Interviewer: The target is a transcriptional regulator from Cyanophyceae: MNNSNAYIELLKSFPPRPITVESELIATQETSDSLLDKGELTPDECDYLNLLGMLVYEYEQTLEPIPDIYGVELLNALI

The starting design is an antibody Fv, with its heavy chain (HC) and light chain (LC) each numbered sequentially: VH: QVQLVQSGAEVKKPGSSVKVSCKASGYSIAYFRMHWVRQAPGQGLEWIGYISPYYGSTEYNQKFKDKATITADESTNTAYMELSSLRSEDTAVYYCARLTLFNAYWGQGTLVTVSS VL: DIQMTQSPSTLSASVGDRVTITCSASSSVSYLHWYQQKPGKAPKLLIYTASNLASGVPARFSGSGSGTEFTLTISSLQPDDFATYYCHQDYSGPWTFGQGTKVEVK

The predicted pose of the binder on its target:
């Protein structure tokens, strides 16, 4: 079965964009959660969900990192 | 920076209840699901359920539906799990976790010991 | 419920060994993750969606597989890698973990 049209309809229903503010993060995560709740995902739905997951992941990488591994490792090295 | 800090270890008698807390910092719990996972001594990980604050709803593994009650308090940015009618087989470390497809943040775990 | 079965349950290995752990699902899953856990610590995400390294995970870790059969590989075991490893599916509720594979010093 050709799923190209179904994937385009997913894109139209919630157009994924790079996340720059918290309200965009929330909307993207809510869309992801709704797909997971549906269950029994088609390959197109999995592709779309993976795209949303990448956007959330990238946004969280831009938050100010306080790498707890650096702090913990430094403390451990001094003790 | 996202951090989940759980309440301390508990020792309980059979038949009692316990409420474990999970305080989040670095984000609002209102906008992401919070999951609970348990690990009995020497055993693997079992998913208990989650709270979805946006929808105001919970989802439970059927095994735990009559055992666990998951709640959240947005004013303190804290999620809770209450275990009722405790039995010795409920002895485990209980974790809260914010799980997304590509990332995971876990609390440090709370040991609940049920003994007479 | 989707059952996740790991093999082996315990694996003895030396530093420098190539380590392979498998995970079999009772039915097809599209989302499979690998966690590392050390005693007294919370699980740590290693691999998400079968083959993608989580942030900060060394390149010696890799994942492969799809459908019902998945593999975690450590190309050259390091002292820090002695731990228990779990596969996890979050594709179909209830979400399930494999029983774990303990990698211990030979």
């Amino acid at each position: 079965m050709n799923n190209s049209n179904a994937y385009i309809e997913l894109l139209k229903s919630f157009p994924p964009r790079p996340i720059t503010v918290e309200s965009e993060l929330i909307a993207t995560q809510e869309t992801s959660d709704s797909l997971l709740d549906k269950g029994e995902l088609t390959p197109d739905e999995c592709d779309y969900l993976n795209l949303l997951g990448m956007l959330v992941y990238e946004y969280e990488q831009t938050l100010e990192p306080i790498p707890d591994i650096y702090g913990v490792e430094l403390l451990n090295a001094l003790i | 920076q996202v951090q989940l800090v759980q309440s301390g270890a508990e020792v309980k008698k059979p038949g009692s209840s316990v409420k474990v807390s999970c305080k989040a910092s670095g984000y609002s719990i209102a906008y992401f699901r919070m999951h609970w996972v348990r690990q009995a001594p020497g055993q693997g990980l079992e998913w208990i359920g989650y709270i979805s604050p946006y929808y105001g709803s919970t989802e439970y593994n059927q095994k735990f539906k009559d055992k666990a009650t998951i709640t959240a308090d947005e004013s303190t940015n804290t999620a809770y799990m209450e275990l009722s009618s405790l039995r010795s087989e409920d002895t485990a470390v209980y974790y809260c976790a914010r799980l997304t497809l590509f990332n995971a943040y876990w609390g440090q775990g709370t040991l609940v010991t049920v003994s007479s | 419920d989707i059952q996740m079965t790991q093999s082996p349950s315990t694996l003895s290995a030396s530093v420098g060994d190539r380590v392979t752990i498998t995970c079999s699902a009772s039915s097809s899953v599209s989302y499979l993750h690998w966690y590392q856990q050390k005693p007294g610590k919370a699980p740590k995400l290693l691999i998400y969606t079968a083959s993608n390294l989580a942030s900060g995970v060394p390149a010696r870790f890799s994942g492969s597989g799809s459908g019902t059969e998945f593999t975690l590989t450590i190309s050259s075991l390091q002292p820090d890698d002695f731990a228990t490893y779990y596969c996890h599916q979050d594709y179909s509720g209830p979400w399930t973990f494999g029983q774990g594979t303990k990698v211990e010093v030979k």

How does it sit?

Designer: Mostly against target helices. HC Y31, F32, L101 and F102 pack on their surface, HC R33 and R98 pair with acidic side chains, and LC Y31 and Y91 lie around target L49 and L41 respectively. All structures and outcomes here are computed predictions, not measurements.

Interviewer: HC Y50 grazes target D37. Is the replacement Y50E predicted to be beneficial?

Designer: No, it is severely detrimental, and no reliable pose emerges. Glutamate probably repels the nearby aspartate.

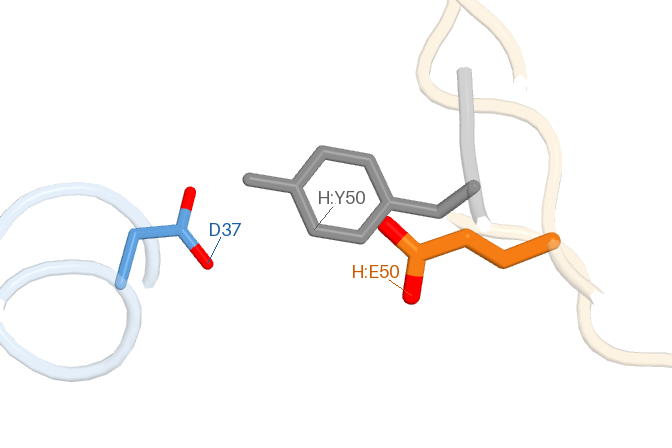
HC Y50E beside target D37, with the old side chain gray, the new one orange and the target blue. These views use one predicted model apiece and draw its polar contacts as dashes; the description keeps to bonds found in a majority of the models.

Interviewer: LC D90 brushes target L36. After D90S, is the binder expected to attach better?

Designer: Yes, and this becomes the baseline. Serine still only brushes L36, while HC Y105 gains a hydrogen bond to target E64. Shedding a negative charge plausibly suits this acidic target.

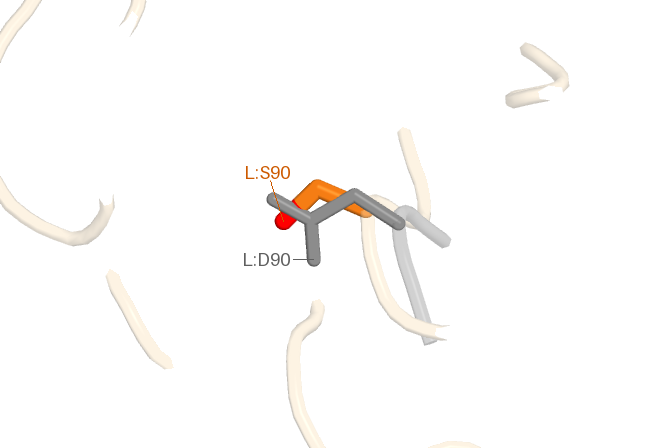
LC D90S, with no target residue near enough to draw.

Interviewer: HC T100 lightly touches target Q29 and E60. Suppose I claim T100D binds better than the baseline. Do you agree?

Designer: I disagree; predicted binding is far worse, without a dependable pose. Aspartate likely sits too near E60's negative charge.

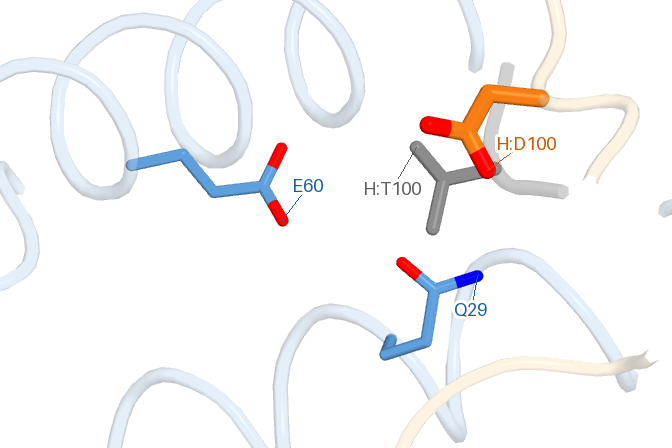
HC T100D with target Q29 and E60.

Interviewer: LC S92 has no steady target contact. Would S92G strengthen the modelled grip?

Designer: No, it stays roughly level. Glycine makes a backbone-to-backbone hydrogen bond with target L36, but hydrogen bonds to target E30 and L41 disappear, perhaps cancelling the gain.

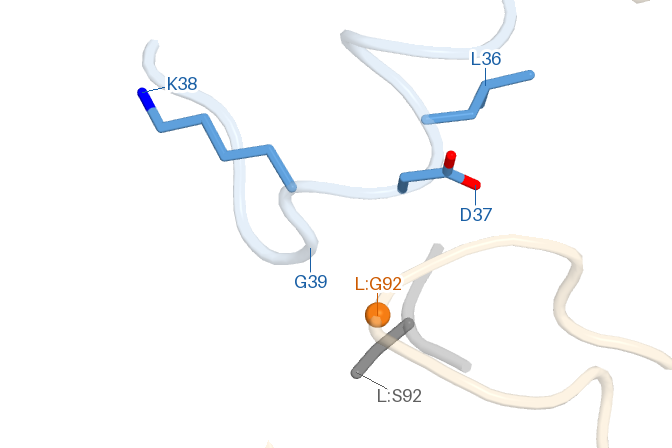
LC S92G near target L36, D37, K38 and G39, with the old binder laid onto the new pose.

Interviewer: HC Y105 hydrogen-bonds to target E64. Do the predictions count Y105F as beneficial?

Designer: No, it is inconsequential. The ring packs on E64 without the hydroxyl, so that bond seems dispensable.

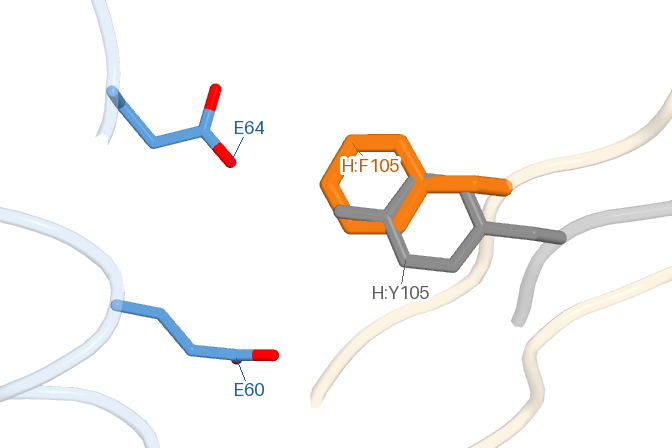
HC Y105F with target E60 and E64.

Interviewer: HC Y31 rests on target E22 and I26. Does Y31A improve predicted attachment?

Designer: Yes, giving a new baseline. The pose shifts, with alanine against target L25 and I26. HC S28 gains a hydrogen bond to target E22, HC F32 reaches E60 and HC Y54 reaches I26, though HC Y55 and F102 lose contacts. Removing the bulky ring may let the loop settle against the helix.

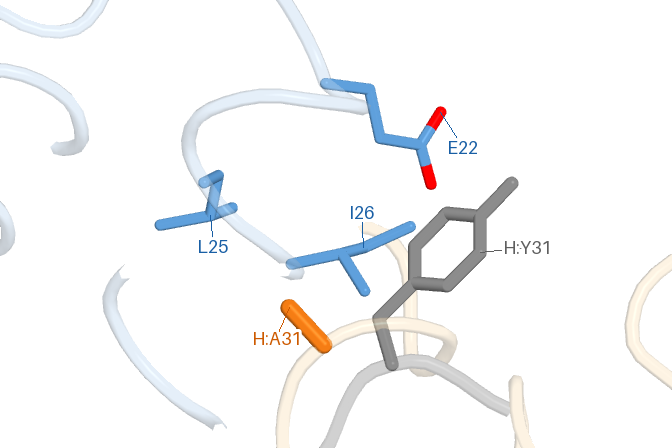
HC Y31A with target E22, L25 and I26.

Interviewer: HC A30 lies against target I26. Would you agree that the A30S variant binds better?

Designer: No, it is computed to be about equal. Serine only skims I26, suggesting alanine's contact contributes little.

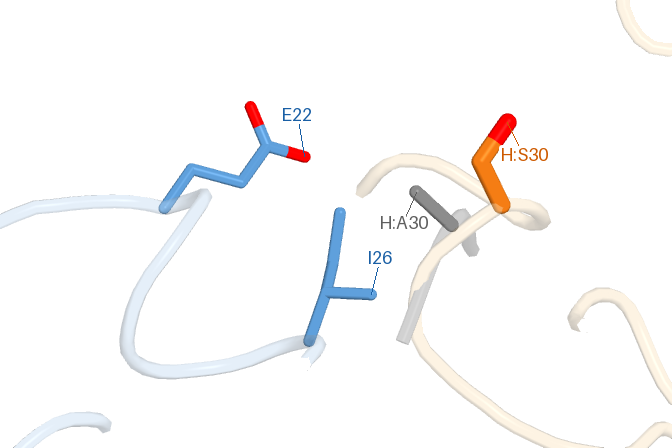
HC A30S with target E22 and I26.

Interviewer: HC F32 packs on target L25, Q29, V56 and E60. Would F32E tighten the grip?

Designer: No, the predicted grip is much weaker. Glutamate keeps only Q29 and comes close to target D33. It likely suffers both from lost hydrophobic packing and from repulsion.

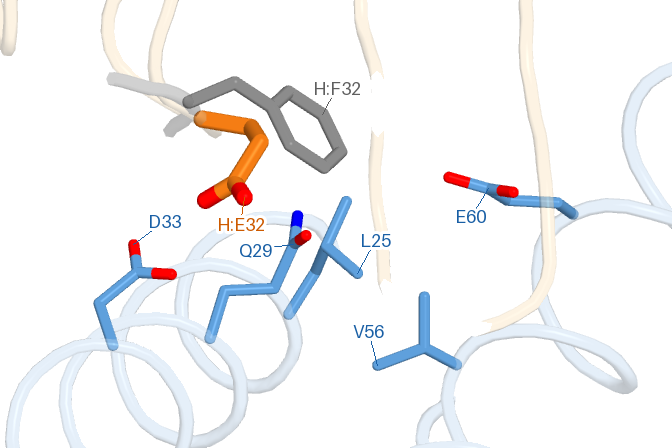
HC F32E with target L25, Q29, D33, V56 and E60.

Interviewer: LC Y31 now leans on target L36 and L41. Is Y31V beneficial?

Designer: No, it makes little predicted difference. The pose moves, valine keeps L41, and LC S30 gains a hydrogen bond to the backbone of target E40. A smaller hydrophobic group apparently suffices.

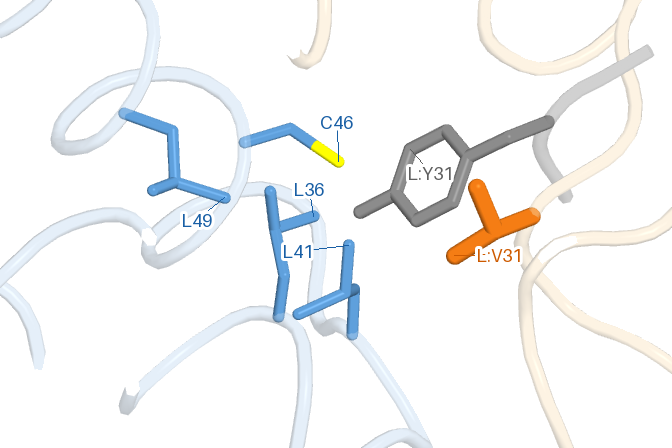
LC Y31V with target L36, L41, C46 and L49.

Interviewer: HC S28 hydrogen-bonds to target E22. Does the binder attach better after S28I?

Designer: No, it is predicted to attach less well. Isoleucine packs on E22 but offers no hydroxyl, which the carboxylate probably prefers.

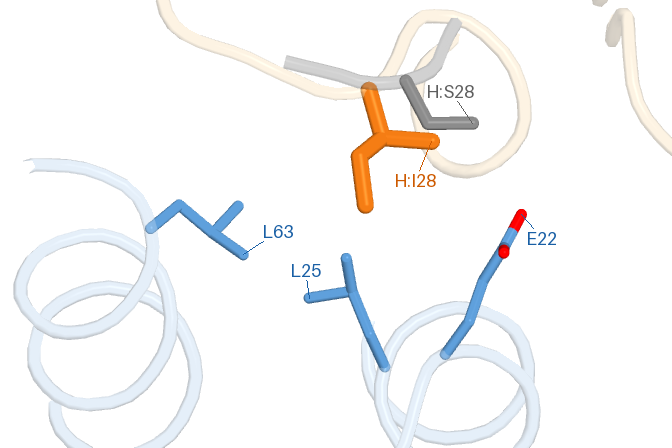
HC S28I with target E22, L25 and L63.

Interviewer: HC F102 sits on target G53. My claim is that F102N beats the baseline. Agree or disagree?

Designer: Disagree; modelled binding is far worse. The pose shifts and asparagine hardly reaches target N50. Glycine leaves an open patch on the helix, which a broad ring presumably covers better than a short polar group.

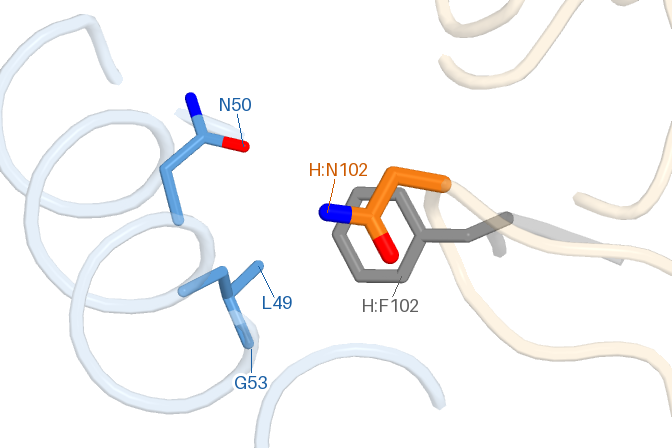
HC F102N with target L49, N50 and G53.

Interviewer: HC Y54 packs against target I26. Would Y54S firm up the grip?

Designer: No, predicted binding stays about where it is. Serine hydrogen-bonds to target E30, possibly offsetting the packing lost around I26.

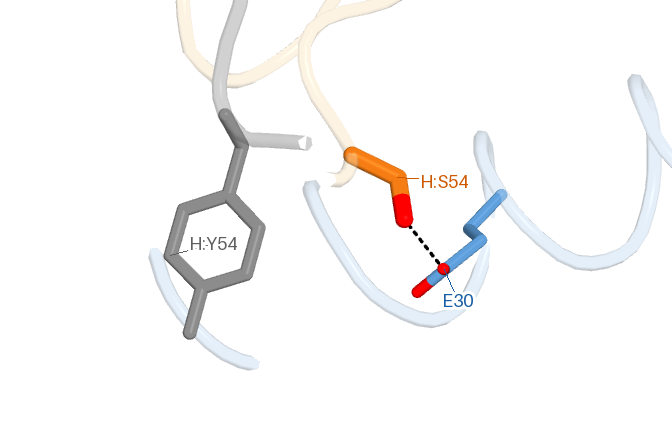
HC Y54S near target E30, with the old binder laid onto the new pose.

Interviewer: HC R33 packs on target D33 and forms salt bridges with D33 and D37. Can R33G be regarded as beneficial?

Designer: No, it is predicted to be highly detrimental, with no trustworthy pose. Glycine removes the positive charge that probably anchors the binder to those aspartates.

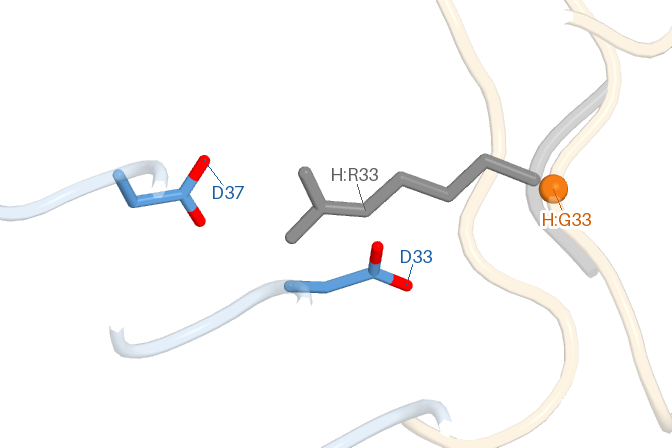
HC R33G near target D33 and D37, with the variant laid onto the earlier design's pose.

Interviewer: HC I29 makes no consistent contact with the target. Is attachment better after I29F?

Designer: Yes, it is predicted to be better, and this is the new baseline. Phenylalanine makes no consistent contact either. HC S28 gains packing on target E22, while HC Y55 leaves target I26. The contacts don't explain the gain, though the ring might support the loop from within.

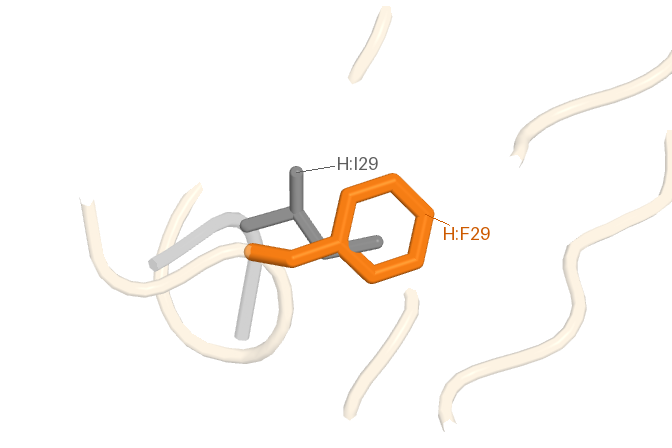
HC I29F, with no target residue within drawing distance.

Interviewer: HC A31 nestles against target L25 and I26. Say I claim A31V binds better. Do you agree?

Designer: I disagree; it is expected to bind worse. Valine adds target Q29, but HC S28 loses its packing on E22 and HC Y54 on I26. Since alanine also beats tyrosine here, space seems limited.

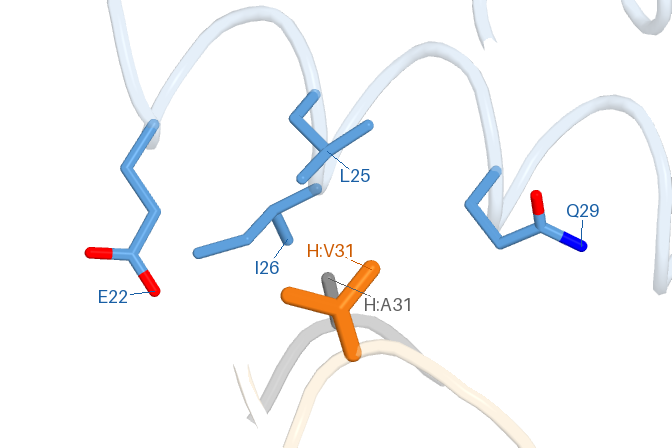
HC A31V with target E22, L25, I26 and Q29.

Interviewer: Back to HC R33, which bridges target D33 and D37. Would R33V strengthen the grip?

Designer: No, it greatly weakens the predicted grip. Valine still packs on D33, and HC Y50 gains a hydrogen bond to D37, but both salt bridges vanish. As with glycine, the missing charge is the likely cause.

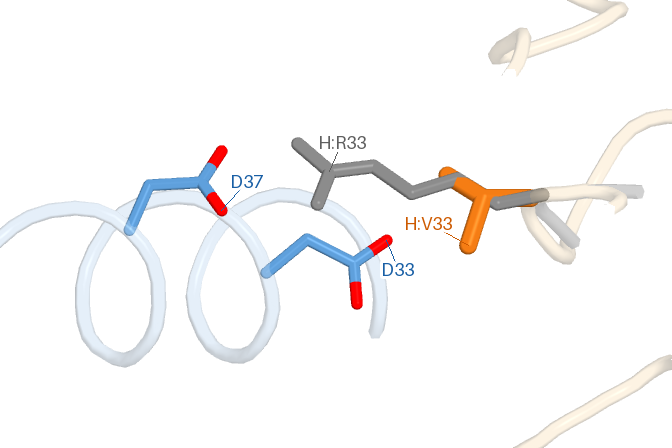
HC R33V with target D33 and D37.

Interviewer: HC Y27 just grazes target E60. Is Y27F beneficial?

Designer: No, it is inconsequential in the prediction. Phenylalanine grazes E60 too, so the hydroxyl seems unimportant.

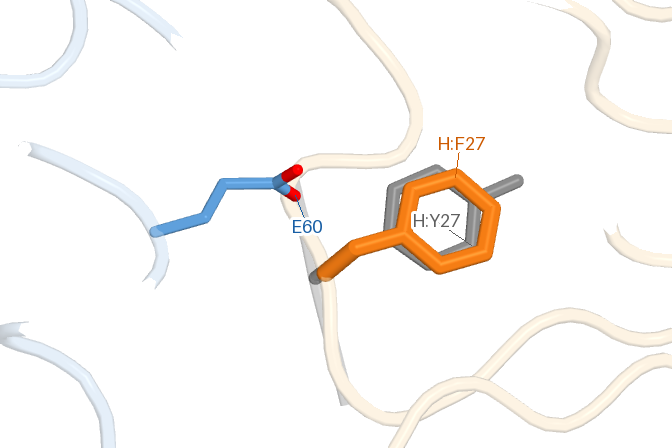
HC Y27F with target E60.

Interviewer: HC A30 now only skims target I26. On this baseline, does A30S improve attachment?

Designer: No, predicted attachment is about as before. Serine has no steady contact, consistent with a peripheral position.

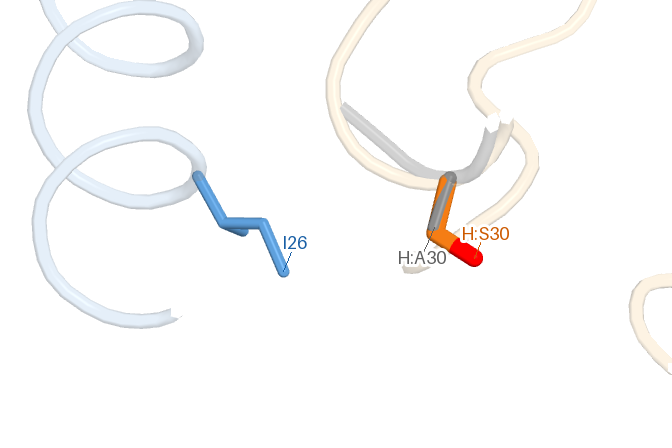
HC A30S with target I26.

Interviewer: Which design comes out best overall?

Designer: The one carrying LC D90S, HC Y31A and HC I29F. It is predicted to bind far better than the start, with a confidently modelled interface: VH: QVQLVQSGAEVKKPGSSVKVSCKASGYSFAAFRMHWVRQAPGQGLEWIGYISPYYGSTEYNQKFKDKATITADESTNTAYMELSSLRSEDTAVYYCARLTLFNAYWGQGTLVTVSS VL: DIQMTQSPSTLSASVGDRVTITCSASSSVSYLHWYQQKPGKAPKLLIYTASNLASGVPARFSGSGSGTEFTLTISSLQPDDFATYYCHQSYSGPWTFGQGTKVEVK

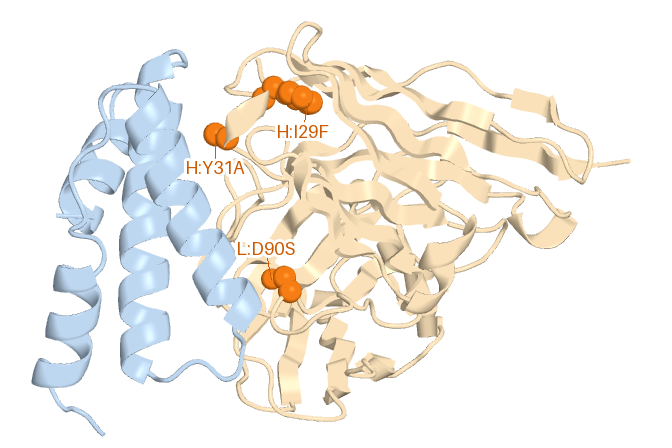
The whole final complex, with the target pale blue, the binder pale orange and the side chains that differ from the start as orange spheres.

Interviewer: What does this target want from a binder?

Designer: The predictions favor a positive charge and two aromatic rings: HC R33 between target D33 and D37, HC F32 across target L25, Q29, V56 and E60, and HC F102 over target G53. HC R98 also pairs with target E60, and HC L101 packs on target L49, though neither is varied here.

Around these, they favor small alanine at HC 31, a hydrogen-bonding serine at HC 28, phenylalanine at HC 29 and neutral serine at LC 90. HC 27, 30, 54 and 105 and LC 31 and 92 tolerate the replacements tried.

They argue against bulk at HC 31, against giving up HC R33 or either ring at HC 32 and 102, and against acidic side chains facing this acidic surface, as at HC 32, 50 and 100.